# Side-chain replacements in a minibinder against a Fur family regulator

The starting design is a 76-residue minibinder modelled with three helices against its target, a bacterial Fur family transcriptional regulator.

Starting design: GLRLRRTEEGYVYFVDDEGREYYRVRPPEEVIRALMAIYEGARGYSMKQPRELSDEAWDIIEEVHQARLEIRRRLQ

Target: MRSPDELTDLFRSRGLRVTPQRQCIFGVLHDSSVHPTAEAVHADVVAHMPTVSLRTVYQTLNDLADMGELVPLDLGTGSTRFDPTVAPHHHMVCDRCGRVHDLHADVGEVAVPEAERDGFTIFATEIVFRGLCEHCSSAPGDGPGDTRAPAAHIPAAPAHTPTTGDITHG

Predicted starting complex, target first:
Amino acid sequence: MRSPDELTDLFRSRGLRVTPQRQCIFGVLHDSSVHPTAEAVHADVVAHMPTVSLRTVYQTLNDLADMGELVPLDLGTGSTRFDPTVAPHHHMVCDRCGRVHDLHADVGEVAVPEAERDGFTIFATEIVFRGLCEHCSSAPGDGPGDTRAPAAHIPAAPAHTPTTGDITHG
Amino acid sequence: GLRLRRTEEGYVYFVDDEGREYYRVRPPEEVIRALMAIYEGARGYSMKQPRELSDEAWDIIEEVHQARLEIRRRLQ
């Protein structure tokens, strides 16, 4: 992903408006060492600019992805994550906690056999290694297949029915 | 977590880890697809749908998001 100043120039060259809210989003992504969801980006931006909408965040992330400045990832960990590192690289995913780690090392070439190509034009190869992070592999008694549920207990907040909608079981 | 679920009748609601349900509404289908993309990710939902939404659709999405934040605050 380019610097925030370069992104400002890029957006303007495409006829897109660059508001202070969008510049803040660029800064949050540029400084990020993680693969945030749109909700996580919004939370970080609200800490700087409380009036920013989820719409502004989501549309900015999509515009960045359309320009090739951001990679949307489906790693099976829940919500779509956004990767500001657009140079070819791979990922390692902890199947227990969902931690994602960038792998920039050369892991060799992977080619699709001609008989299995099915007429596809291939633009990219993404390799995802699945396993356990150091923390999860150190935990007693847990297997990889059983770690998809949250490991933490439910917060100590009081249990209550919501007040903003109808909660009835049919 | 707080997960977003939908019914065949077009309702959406949040569910916690204990199966408790919150905030039941029936928005337009395009809004449901956008909400699923935002909260449930790429589980078969397209990133394209939120890009083509009207101001009115985004108002509904924002209202749902505020309800989600309030529910999460209460569950702390």
């Amino acid at each position: 992903m380019r610097s925030p100043d370069e992104l400002t120039d890029l957006f303007r060259s495409r006829g897109l408006r660059v508001t202070p809210q969008r510049q803040c989003i660029f800064g949050v992504l540029h400084d990020s060492s993680v693969h945030p969801t749109a909700e996580a980006v919004h939370a970080d931006v609200v800490a700087h600019m409380p009036t920013v909408s989820l719409r502004t965040v989501y549309q900015t992330l999509n515009d960045l992805a359309d320009m090739g400045e951001l990679v949307p990832l489906d790693l099976g960990t829940g919500s779509t994550r956004f990767d500001p590192t657009v140079a070819p690289h791979h990922h390692m995913v902890c199947d227990r906690c969902g931690r994602v780690h960038d792998l920039h090392a050369d892991v060799g070439e992977v080619a699709v056999p001609e008989a299995e190509r099915d007429g596809f034009t291939i633009f990219a190869t993404e390799i995802v290694f699945r396993g356990l992070c150091e923390h999860c592999s150190s935990a007693p008694g847990d297997g990889p297949g059983d770690t998809r549920a949250p490991a933490a207990h439910i917060p100590a907040a009081p249990a209550h029915t919501p007040t903003t909608g109808d909660i009835t079981h049919g | 977590g707080l997960r977003l679920r939908r019914t065949e009748e077009g309702y959406v609601y949040f569910v916690d880890d204990e199966g408790r349900e919150y905030y039941r509404v029936r928005p337009p289908e395009e809004v449901i697809r956008a909400l699923m993309a935002i909260y449930e990710g790429a589980r078969g939902y397209s990133m394209k749908q939120p890009r083509e939404l009207s101001d009115e659709a985004w108002d509904i999405i924002e209202e749902v998001h505020q309800a989600r934040l309030e529910i999460r605050r209460r569950l702390q």

The binder's first helix meets target Tyr58 and Ser79, and its second reaches Tyr58, Asn62, Asp66 and Phe82. The third lies along target Glu39, Ser53, Leu54, Arg55 and Tyr58. All structures and effects on binding are computed, and none has been checked by experiment.

## Mutant 1

Q: What does glutamine in place of binder Tyr23 do?

A: The modelled interaction gets stronger, and this mutant becomes the running best. The loop tyrosine grazes target Ile167, whereas glutamine has no stable partner. The binder shifts, but the contacts do not explain the gain.

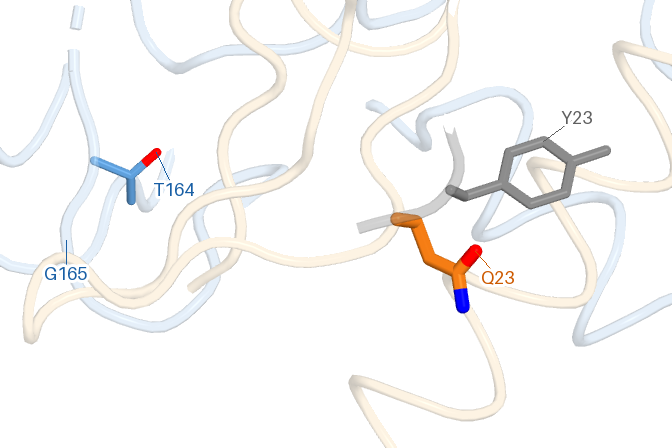
Glutamine (orange) in place of Tyr23 (gray), with target Thr164 and Gly165 (blue). Here and below, any dashes link polar atoms that lie close in one sampled model; the discussion ignores those that don't recur across predictions.

## Mutant 2

Q: How does aspartate in place of Glu62, in the binder's third helix, compare?

A: The predicted effect is neutral, so Glu62 stays. Both acids hydrogen-bond to the backbone of target Leu54 and Arg55, which may be what matters most here. The shorter aspartate gives up packing against Ser53 and Leu54, and binder Tyr39 loses its backbone hydrogen bond with target Ser79.

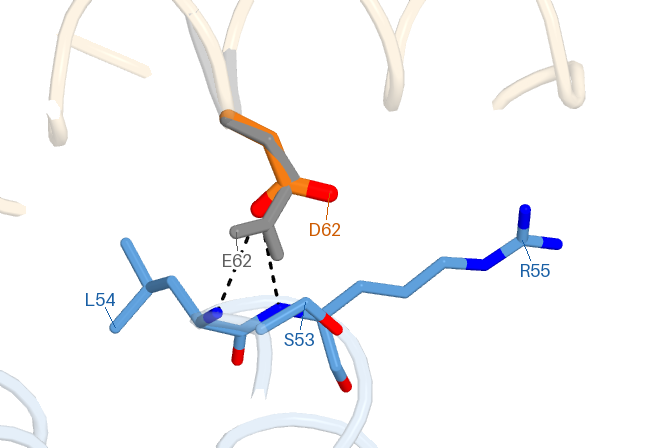
Aspartate in place of Glu62, with the old binder overlaid on the new pose beside target Ser53, Leu54 and Arg55.

## Mutant 3

Q: What follows from aspartate in place of Gly1, at the binder's amino terminus?

A: The modelled interaction is about the same, and glycine remains. Its faint contacts with target Asp166 and Thr168 disappear in the mutant, suggesting that they contribute little.

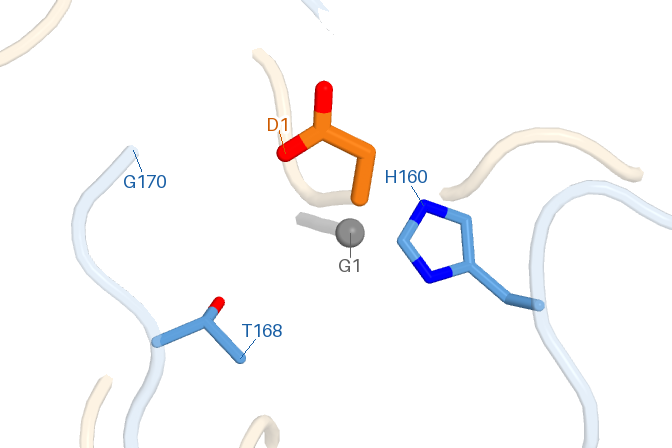
Aspartate in place of Gly1, with target His160, Thr168 and Gly170.

## Mutant 4

Q: What happens with leucine in place of Gly41, in a binder loop?

A: The predicted effect is strongly negative, and the replacement is dropped. Glycine makes a backbone-to-backbone hydrogen bond with target Gly78; with leucine, the binder cannot be placed reliably. This close approach may leave no room for a bulky side chain, or need a backbone shape that glycine adopts more easily.

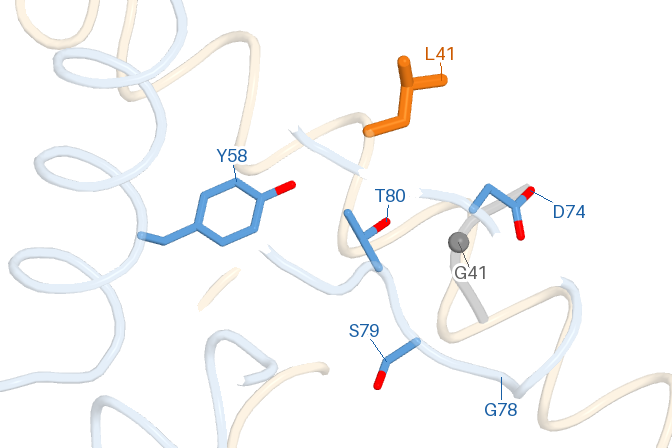
Leucine in place of Gly41, overlaid on the earlier pose, with target Tyr58, Asp74, Gly78, Ser79 and Thr80.

## Mutant 5

Q: How does the binder fare with tyrosine in place of Arg72, in its third helix?

A: The modelled interaction gets weaker, so arginine stays. Arg72 forms a salt bridge with target Glu39, while the uncharged tyrosine finds no lasting contact. Losing the charge pair is the likely cost.

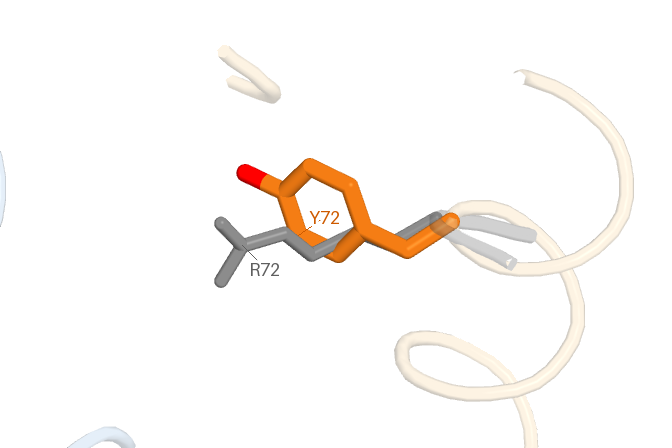
Tyrosine in place of Arg72, with the old binder overlaid on the new pose.

## Mutant 6

Q: What about tyrosine in place of binder Trp58, in the same helix?

A: A much weaker modelled interaction rules this mutant out. Tryptophan rests against target Arg55 and Tyr58, and the mutant has no convincing bound arrangement. Although also aromatic, tyrosine probably cannot cover the surface that the larger double ring does.

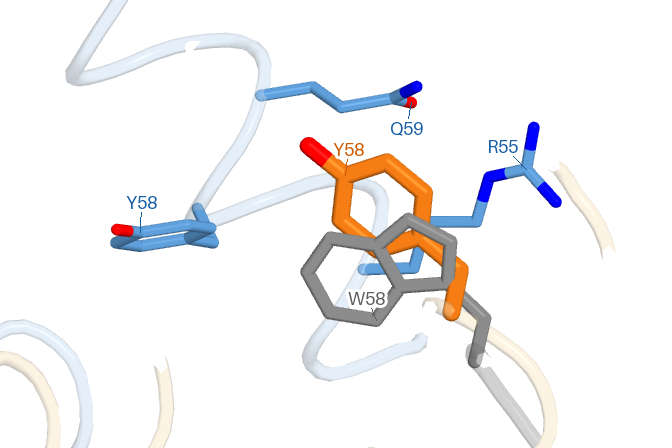
Tyrosine in place of binder Trp58, with target Arg55, Tyr58 and Gln59.

## Mutant 7

Q: What does isoleucine in place of Arg3 do in the binder's first strand?

A: Predicted binding hardly changes, and the running best stands. Neither residue holds a contact with the target, so removing the charge breaks no interface pairing here.

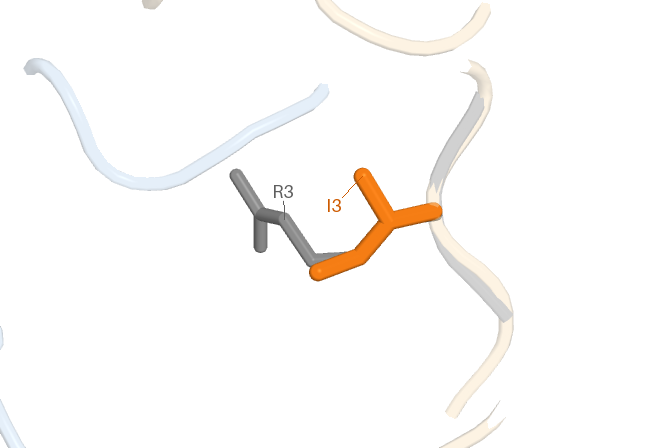
Isoleucine in place of Arg3, with the old binder overlaid on the new pose.

## Mutant 8

Q: How does histidine in place of Arg43, in a binder loop, turn out?

A: The predicted effect is negligible, and Arg43 is retained. Its backbone hydrogen bond with target Asp74 is absent with histidine. That bond seems dispensable, or the accompanying shift of the binder makes up for it.

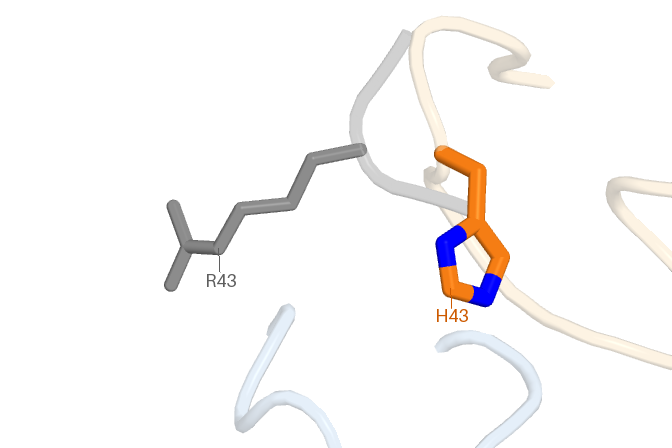
Histidine in place of Arg43, with the old binder overlaid on the new pose.

## Mutant 9

Q: What comes of leucine in place of Glu52, in the binder's second helix?

A: The predicted effect is positive, and Leu52 joins Gln23 in the running best. Neither side chain engages the target consistently, so contacts offer no explanation. Leucine might support the helix, or it might help to remove a negative charge beside binder Arg51, which faces an acidic part of the target.

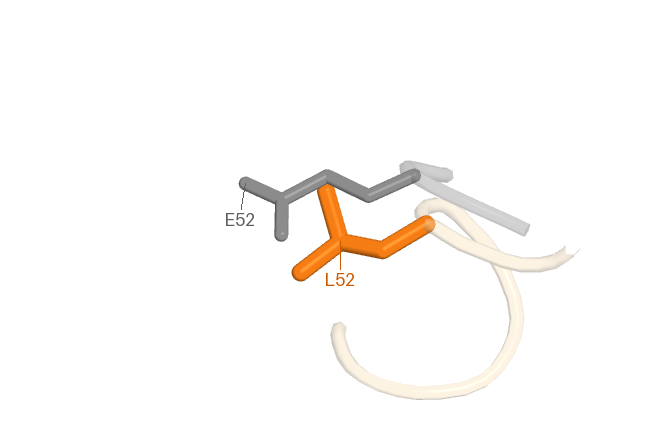
Leucine in place of binder Glu52.

## Mutant 10

Q: What happens with phenylalanine in place of binder Arg72?

A: The modelled interaction weakens, and the replacement is discarded. Phenylalanine only brushes target Glu39, where arginine makes a salt bridge. Both aromatic replacements here lose ground, which points to a need for positive charge.

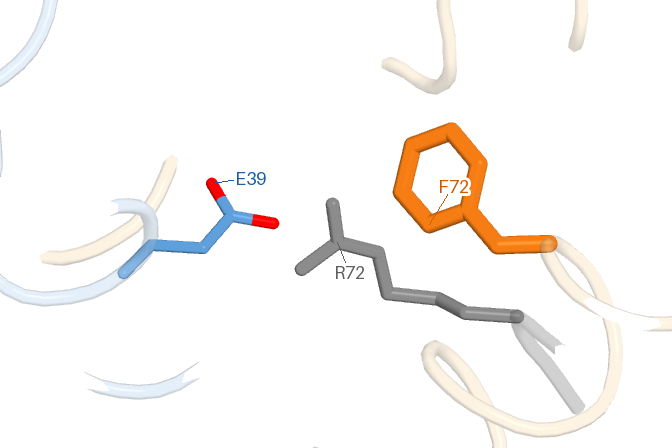
Phenylalanine in place of Arg72, with target Glu39.

## Mutant 11

Q: How does asparagine in place of Tyr39, in the binder's first helix, compare?

A: The effect on predicted binding is sharply negative, so Tyr39 stays. It makes a backbone hydrogen bond with target Ser79, while the mutant's placement is uncertain. Asparagine has the same backbone atoms, so the ring may be what holds this segment in position.

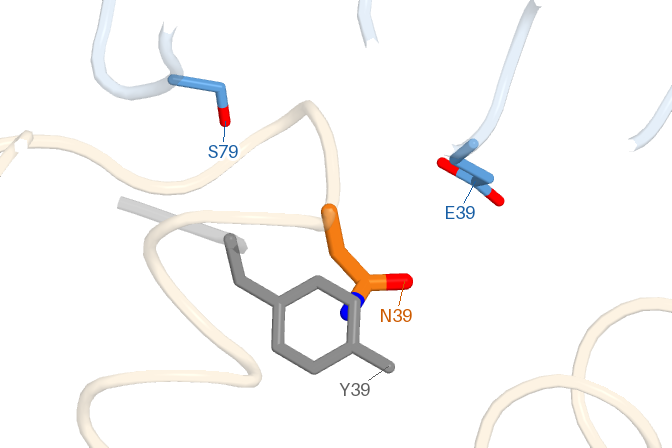
Asparagine in place of binder Tyr39, with target Glu39 and Ser79.

## Mutant 12

Q: What does phenylalanine in place of Pro50 do in the binder's second helix?

A: The modelled interaction gets much stronger, and Phe50 enters the running best. Both residues sit against target Tyr58, but phenylalanine offers a broader, aromatic surface that plausibly fits it better. Removing proline also frees the backbone, and the binder shifts, so ring packing may be only part of the reason.

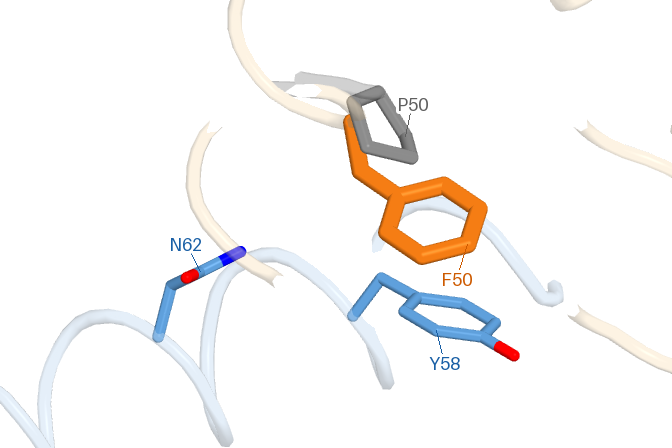
Phenylalanine in place of Pro50, with target Tyr58 and Asn62.

## Mutant 13

Q: What follows from lysine in place of Glu21, in the binder's third strand?

A: The modelled interaction is essentially unchanged, and glutamate is kept. Neither residue has a persistent target partner, which may be why reversing the charge is tolerated.

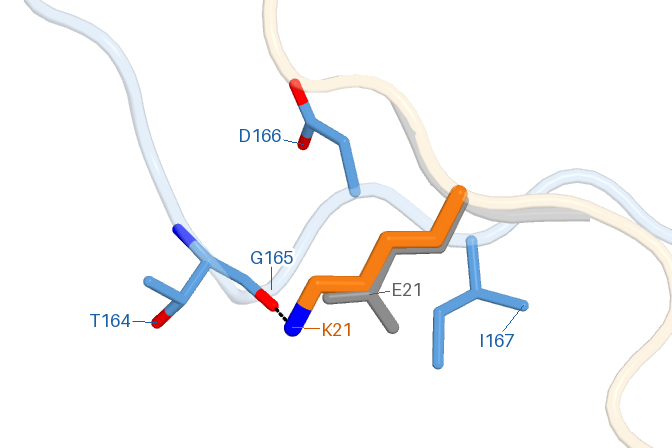
Lysine in place of Glu21, with the old binder overlaid on the new pose beside target Thr164, Gly165, Asp166 and Ile167.

## Mutant 14

Q: How does the binder fare with leucine in place of Ala37, in its first helix?

A: The modelled interaction becomes far weaker, so alanine remains. Alanine lightly touches target Ser79, and leucine grazes both Ser79 and Thr80. The extra bulk may push the binder out of its fit against this loop, though such light contacts leave the cause unclear.

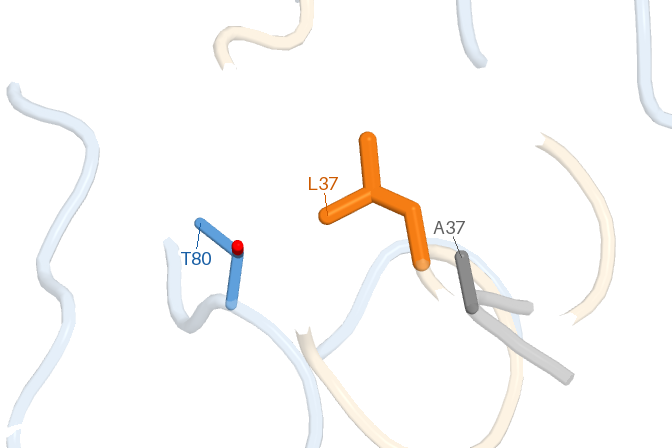
Leucine in place of Ala37, with target Thr80.

## Mutant 15

Q: What comes of tyrosine in place of His65, in the binder's third helix?

A: The predicted effect is negative, and His65 stays. Histidine nestles against target Glu39 and Leu54 and hydrogen-bonds to His42. Tyrosine keeps these contacts and adds packing with His42, while binder Met47 gains target Pro72. However, binder Ile38 loses its packing with target Leu54, as does binder Tyr39 with target Glu39. The larger ring seems to gain contact at the first helix's expense.

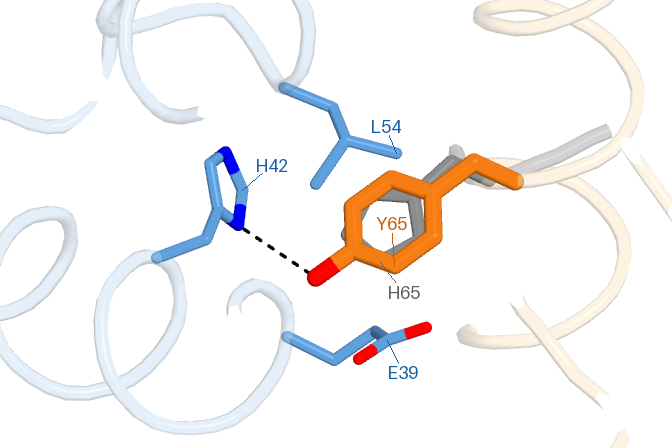
Tyrosine in place of His65, with target Glu39, His42 and Leu54.

## Mutant 16

Q: What does glutamine in place of Glu40 do in the binder's first helix?

A: Predicted binding stays level, leaving the running best as it is. These similarly sized residues both skim target Gly78 and Ser79, so the charge appears unimportant.

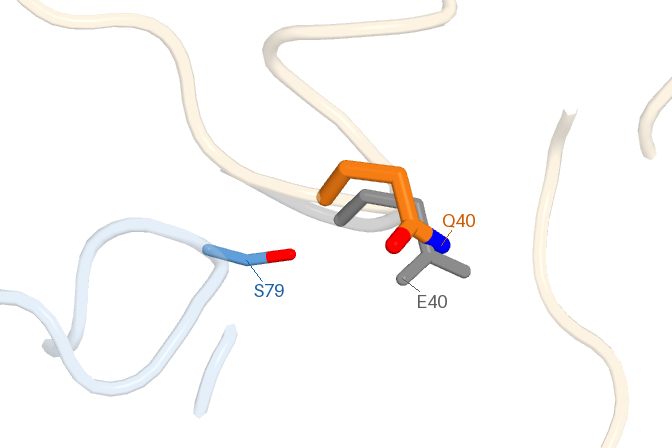
Glutamine in place of Glu40, with target Ser79.

## What the target wants from a binder

The overall best carries glutamine in place of Tyr23, phenylalanine in place of Pro50 and leucine in place of Glu52. Its modelled interaction is much stronger than the starting design's, and its interface is predicted with confidence.

Final design: GLRLRRTEEGYVYFVDDEGREYQRVRPPEEVIRALMAIYEGARGYSMKQFRLLSDEAWDIIEEVHQARLEIRRRLQ

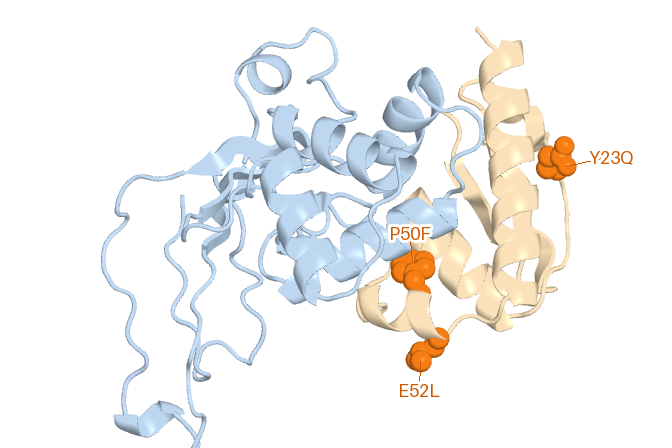
The final complex, with the target pale blue, the binder pale orange and the replaced side chains as orange spheres.

The predictions favor large nonpolar side chains around target Tyr58, supplied by binder Ile38, Met47, Phe50 and Trp58. Complementary charges flank this patch: binder Arg51 pairs with target Asp63 and Asp66, binder Asp55 with target Arg55, and binder Arg68 and Arg72 with target Glu39. Binder His65 hydrogen-bonds to target His42, and either acid at binder position 62 can engage the backbone of target Leu54 and Arg55.

Beside the target's Gly78–Ser79 loop, the predictions favor keeping the binder's small Ala37 and Gly41 and its aromatic Tyr39. They also favor binder Gln23 and Leu52, for reasons the contacts do not reveal. In the binder, they argue against leucine's bulk at 37 or 41, asparagine at 39, a smaller ring at 58, a larger ring at 65, and an uncharged aromatic in place of Arg72.